Reshaping a minibinder against an Hsp90 ATPase activator homologue

The surface covered by the binder combined a patch of aromatic and methionine side chains with an acidic strand residue, a partly hydrophobic loop and the exposed face of a helix. It belonged to a bacterial Activator of Hsp90 ATPase homologue 1/2-like C-terminal domain-containing protein. All structures and binding effects described here were computed, and none was measured.

Target sequence: MNPDLDLSFTRTVDVAPELVWKAWTTPDHLKKWFTPAPWKTIHAEVDLTPGGKFHTVMESPEGERFPNTGCYLEVVPNRKLVWTGALLPGYRPANLGADVPFVFTAIIVLEPSGSGTKYTATVMHSTADGRQKHEAMGFHTGWGKALDQLVALAKTM

Starting binder sequence: MRRRRRSKSESREELKAELQREREEMKRYLRELKRLGGNSPATRHLRFFVYFFLETFPAYLNDEDADLERLLEILEELVAELKRMIDEARR

This is the structural model for those sequences.
Amino acid sequence: MNPDLDLSFTRTVDVAPELVWKAWTTPDHLKKWFTPAPWKTIHAEVDLTPGGKFHTVMESPEGERFPNTGCYLEVVPNRKLVWTGALLPGYRPANLGADVPFVFTAIIVLEPSGSGTKYTATVMHSTADGRQKHEAMGFHTGWGKALDQLVALAKTM
Amino acid sequence: MRRRRRSKSESREELKAELQREREEMKRYLRELKRLGGNSPATRHLRFFVYFFLETFPAYLNDEDADLERLLEILEELVAELKRMIDEARR
């Protein structure tokens, strides 16, 4: 954990790790929770293996679409998921455009906590400037709201 | 606890007011950029972060622990970047 480059939060949620995992790894579920409302995730692809594709298409309230493609780095069923925007599927370094303010690698850790989950998200940035911009844009609020949406979905599963 | 900032820096309420003014400037520049160049791929990622920033901004202002001075610095940087892109689009 490098506080100059990393953002992190931990919450205990009242859904089982297997449901949290399914919400993260099933494209039809991802589309329902992954982007904080009023934004939507209108498309998702999950090739759940190291180097496998992780692709989403976000849509703004005004209808503009923002595709993002990266790959998984570590997959431990029901316990740990690591993915990055820095690499394309098959680990090819991404050629990020000059207007990209930051890129990150995300680590999602799921620990059983009674009948629920201790959920830890850690997001690692390449520069302190990128980390600061992500935090100022509302990392804690945005990723927290997405988790709220995940929990609400999981309770209907 | 004493707000030492009143002796040399803006109060939290003054910072909130300045942040709201800068937010409105950011919205204005974003609209102007759209009129001049539409949704060019060259500005897509900056526009993404500005849009998402605008959506989450009110919650950050209501967080008593938020570093409003740092938020203002970032907001001013984004406004300057948008202005630069508008100037380029007008050439």

The 91-residue binder used its second helix to cover the target's Trp39, Met58, Phe66, Phe102 and Met137, while its third helix lay against the target's Gln132, Lys133 and Ala136. Each step introduced one or more substitutions into the template, meaning the best design up to that point, and was compared with it.

In the first step, following Tyr60 to Trp, the target was predicted to be bound better than by the template. On the binder's second helix, tyrosine had rested against the target's Ala136. Tryptophan kept that contact, reached Glu135 and formed a hydrogen bond to the Ala136 backbone. Its broad ring and NH donor probably suited this edge of the target helix. Trp60 was carried forward.

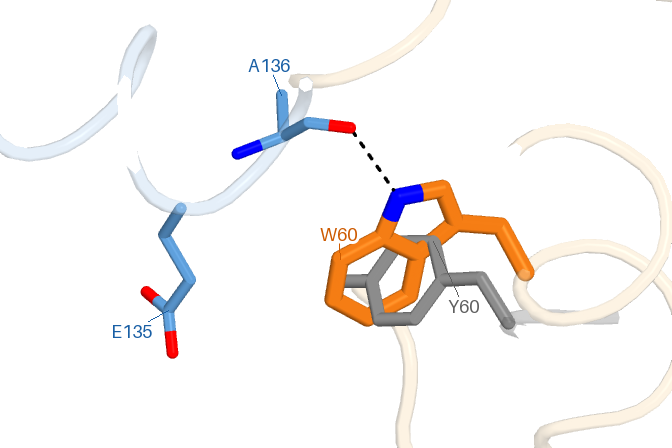
Tyr60 to Trp beside the target's Glu135 and Ala136, with the old side chain in gray, the new one in orange and target residues in blue. Dashes in these pictures mark polar contacts in a single prediction; the text counts only contacts that most of the models share.

Following Ala42 to Val, His45 to Tyr and Thr56 to Ala, all on the second helix, the binder was expected to bind far less tightly. Valine, like alanine, only grazed the target's Asp99. Tyr45 stayed against the target's Asp99 and Val100 but lacked histidine's hydrogen bonds to Asp99. Ala56, having no hydroxyl, gave up the hydrogen bond to the backbone of the target's Met137. Either loss could have mattered, and the template was retained.

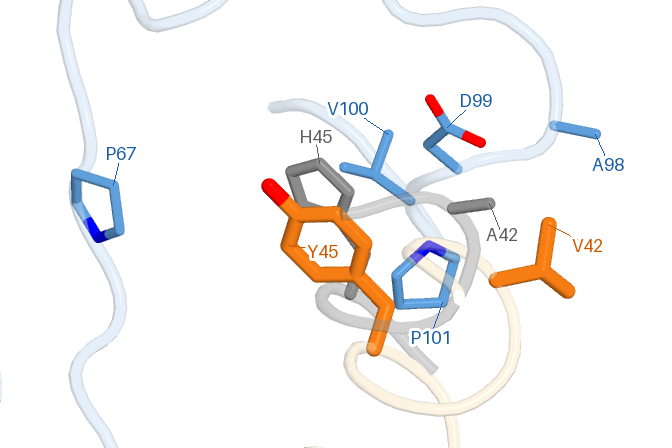
His45 to Tyr and Ala42 to Val, with the target's Pro67 and Ala98 through Pro101.

Leu46 to Tyr, on the same helix, gave a worse binder in the model. Leucine had only brushed the target's Asp99. Tyrosine settled against Pro101, but the binder's neighboring His45 lost packing and a hydrogen bond with Asp99. The larger ring may have disturbed the fit along this loop, and Leu46 stayed.

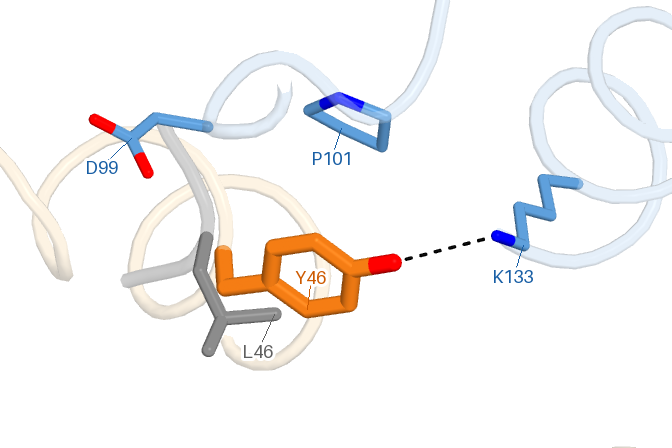
Leu46 to Tyr near the target's Asp99, Pro101 and Lys133.

Once Phe49 to Lys, Tyr51 to Ala and Phe52 to Trp were made in the second helix, the predicted interaction was severely undermined. Of the target residues that Phe49 had touched, lysine kept Phe102 but lost Pro101, Lys133 and Met137. Ala51 lost tyrosine's contact with the target's Phe66 and its hydrogen bond to Glu64. Trp52 hydrogen-bonded to the target's Met137 backbone, while the binder's Thr56 ceased to do so. A charge in a hydrophobic patch and a missing ring were both plausible costs, but could not be separated. None of these substitutions was kept.

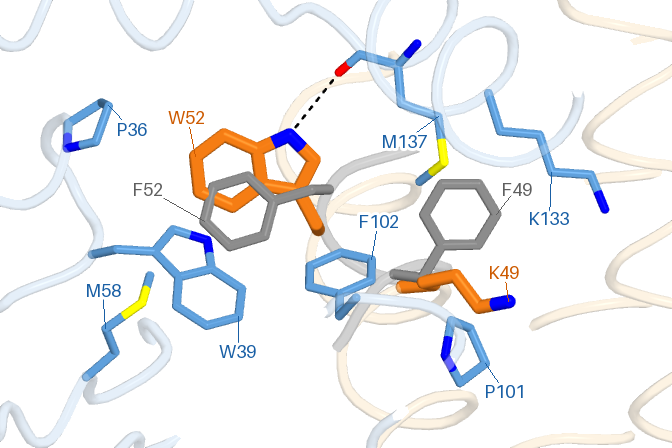
Phe52 to Trp and Phe49 to Lys among target residues including Trp39, Pro101, Phe102 and Met137.

Our calculations indicated that Phe52 to Met strongly favored complex formation. Both side chains lay against the target's Trp39 and Met137, and the only addition was a backbone hydrogen bond between the binder's Leu46 and the target's Asp99. The contacts hardly explained so large a gain, though flexible methionine may have fitted more comfortably than a rigid ring. Met52 joined the template.

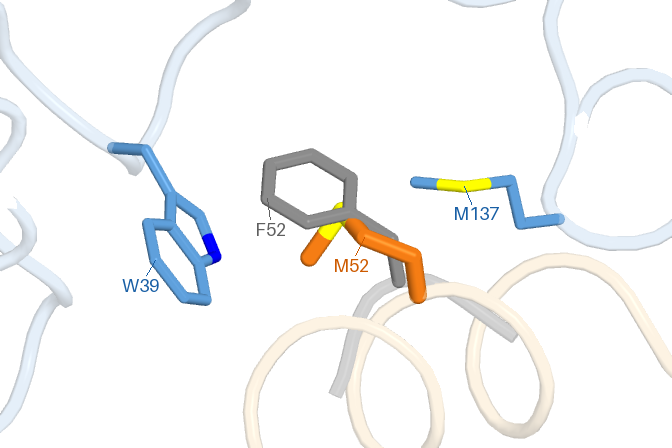
Phe52 to Met with the target's Trp39 and Met137.

Following Trp60 to Gln, the target was predicted to be bound far worse than by the template. Glutamine preserved the hydrogen bond to the backbone of the target's Ala136 but no longer reached Glu135. Since tyrosine had offered a ring without that bond, and glutamine the bond without a ring, tryptophan probably succeeded by supplying both. It remained in place.

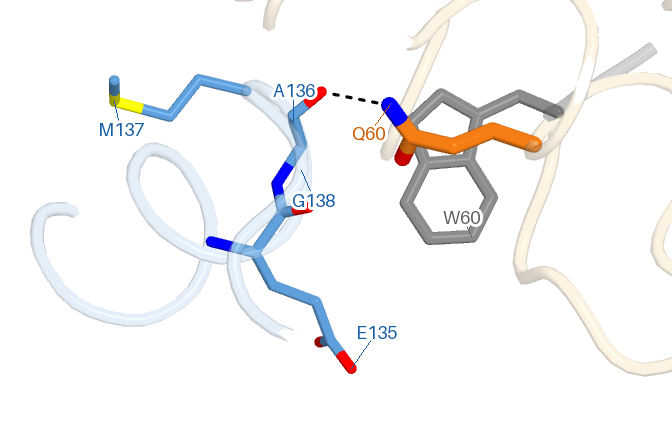
Trp60 to Gln beside the target's Glu135 through Gly138.

Following Phe49 to Val in the second helix, with Ile74 to Val and Glu88 to Lys in the third, the binder was expected to bind more tightly. Val49 still met the target's Pro101, Phe102 and Met137, though not Lys133. Val74 added the target's Ala136 to its contacts with Gln132 and Lys133. Glu88 had made no lasting contact, whereas lysine formed a salt bridge with the target's Asp99. The binder's Ala42 and His45 also gained packing along that loop, although hydrogen bonds from its Arg44 and His45 to Asp99 disappeared. No single substitution could be credited, and all three were carried forward.

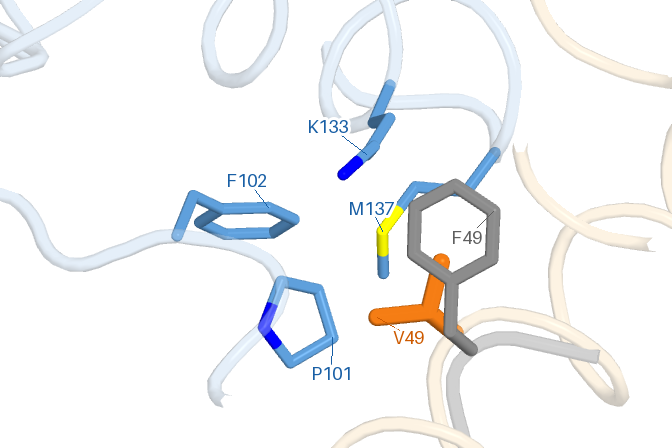
Phe49 to Val with the target's Pro101, Phe102, Lys133 and Met137.

His45 to Phe, Leu46 to Met and Val49 to Leu together gave a far worse binder in the model. Phe45 covered the target's Val100, Pro101 and Phe102 as histidine had, Met46 stayed on Pro101, and Leu49 added Lys133 to valine's partners. These contacts did not explain the decline. Crowding against the loop was one possibility, and the template was left unchanged.

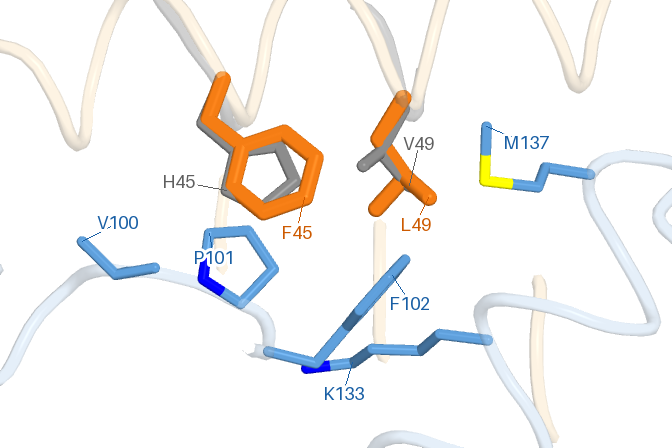
Val49 to Leu and His45 to Phe by the target's Val100 through Phe102, Lys133 and Met137.

Once Thr56 to Leu was made, the predicted interaction was greatly weakened. Threonine had touched the target's Met137 and Gly138 and hydrogen-bonded to the Met137 backbone. Leucine lay against Gly138 and Thr141 and could not make that bond. Together with the earlier design containing Ala56, this suggested that the site needed a small hydrogen-bonding side chain. Thr56 was retained.

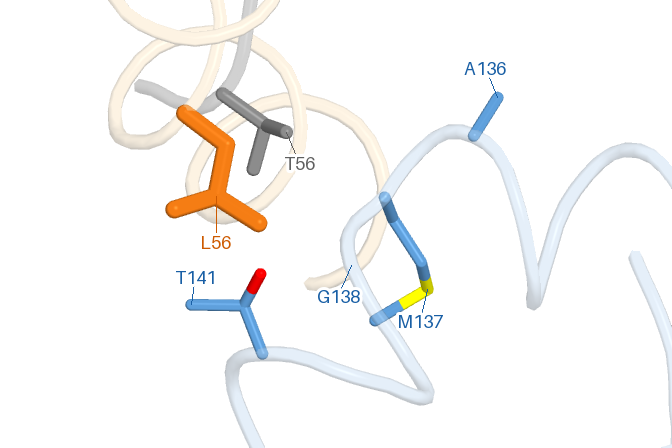
Thr56 to Leu near the target's Ala136, Met137, Gly138 and Thr141.

Our calculations indicated that Arg44 to Lys, on the second helix, was roughly neutral toward complex formation. Arginine had lain across the target's Phe66 and Pro67. Lysine kept Phe66 and exchanged Pro67 for a salt bridge with Glu64 and a hydrogen bond to the Arg65 backbone. Either long, positive side chain seemed to serve, and the template kept arginine.

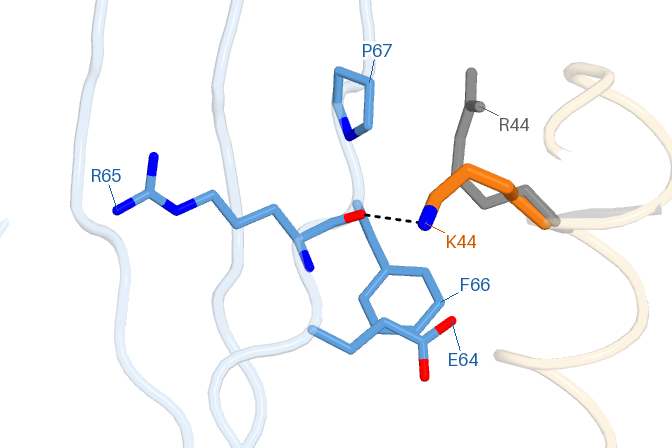
Arg44 to Lys alongside the target's Glu64 through Pro67.

Following Glu77 to Asp, on the third helix, the target was predicted to be bound about as well as by the template. Glutamate had formed a salt bridge with the target's Lys133 while sitting near the like-charged Asp129. The shorter aspartate lost the bridge and stayed near Asp129, which implied that the bridge contributed little. The substitution was not adopted.

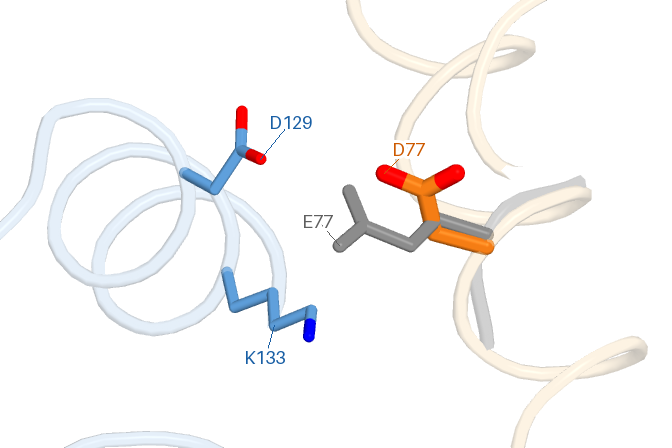
Glu77 to Asp with the target's Asp129 and Lys133.

Following Glu77 to Ile, the binder was expected to bind about as tightly as the template. Isoleucine leaned on the target's Lys133, removing both the salt bridge and the like-charge pairing with Asp129. Neither charge interaction appeared decisive, and Glu77 stayed.

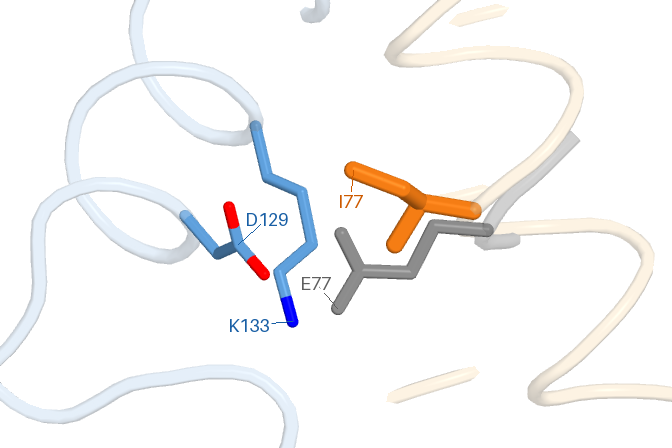
Glu77 to Ile with the target's Asp129 and Lys133.

Leu71 to Ile, Leu78 to Gln and Lys88 to Phe, all on the third helix, gave a far worse binder in the model. Ile71 lost leucine's faint contact with the target's Ala136, polar Gln78 largely withdrew from Lys133, and Phe88 gave up the salt bridge to Asp99. The binder's Ala42 and Leu46 also lost their packing against the target loop. The damage could not be assigned to one substitution, and all were discarded.

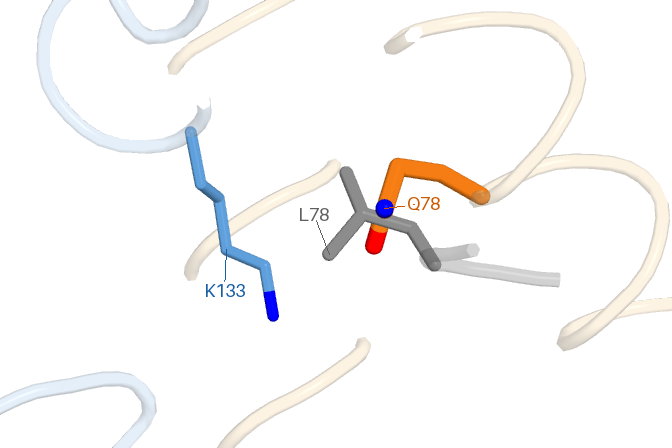
Leu78 to Gln next to the target's Lys133.

Once Arg44 to Asp was made, the predicted interaction was badly undermined. Aspartate scarcely reached the target's Phe66 and Pro67, and the binder's Tyr51 lost its hydrogen bond to the target's Glu64. Unlike arginine or lysine, aspartate was probably too short to cover Phe66, and its charge may have been unwelcome near Glu64. Arg44 remained.

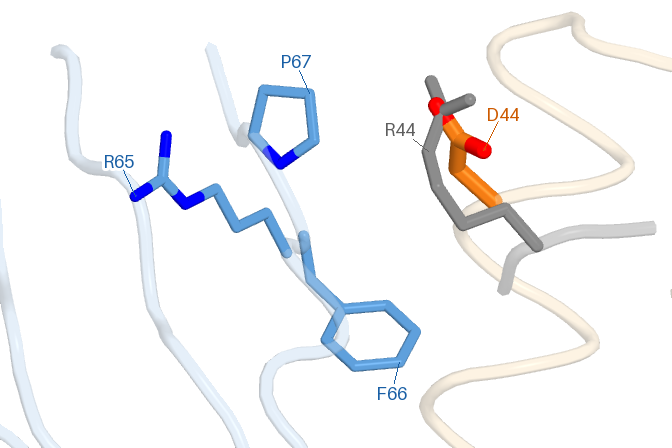
Arg44 to Asp near the target's Arg65, Phe66 and Pro67.

Our calculations indicated that Lys88 to Arg made little difference to complex formation. Both residues formed a salt bridge with the target's Asp99, so either positive group appeared adequate. The template kept lysine.

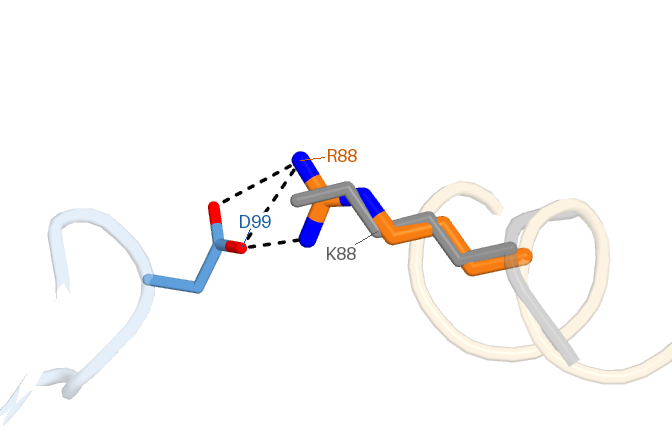
Lys88 to Arg with the target's Asp99.

The best design overall carried Phe49 to Val, Phe52 to Met, Tyr60 to Trp, Ile74 to Val and Glu88 to Lys. It was predicted to bind far better than the starting design, with a confidently modelled interface.

Final binder sequence: MRRRRRSKSESREELKAELQREREEMKRYLRELKRLGGNSPATRHLRFVVYMFLETFPAWLNDEDADLERLLEVLEELVAELKRMIDKARR

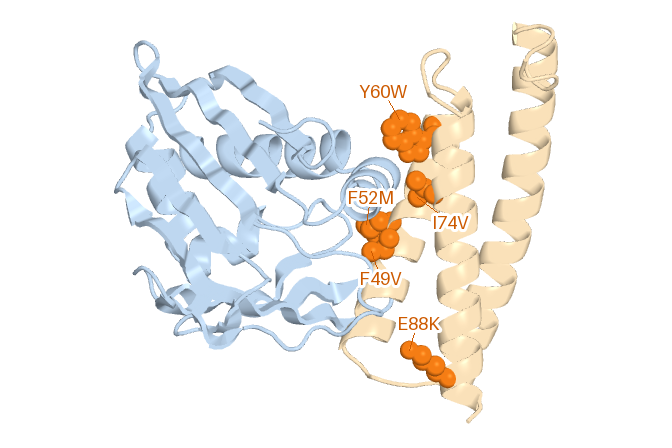
The final complex, with the target in pale blue, the binder in pale orange and side chains that differ from the start as orange spheres.

For this target, the predictions favored a hydrophobic second helix, with the binder's Phe48, Val49, Tyr51, Met52 and Phe53 covering the patch around the target's Trp39, Phe66, Phe102 and Met137. The clearest preferences on the binder were flexible methionine at 52, threonine at 56 and tryptophan at 60, the latter two bonding to the target backbone. Position 44 favored a long, positive side chain, while 77 tolerated acidic and hydrophobic residues alike. Valines at 49 and 74 and a positive residue at 88, facing the target's Asp99, were supported only as a group. The predictions argued against aspartate at 44, tyrosine at 46, leucine at 56 and glutamine at 60 and, less certainly, against added bulk along the target loop or a charge in the hydrophobic patch.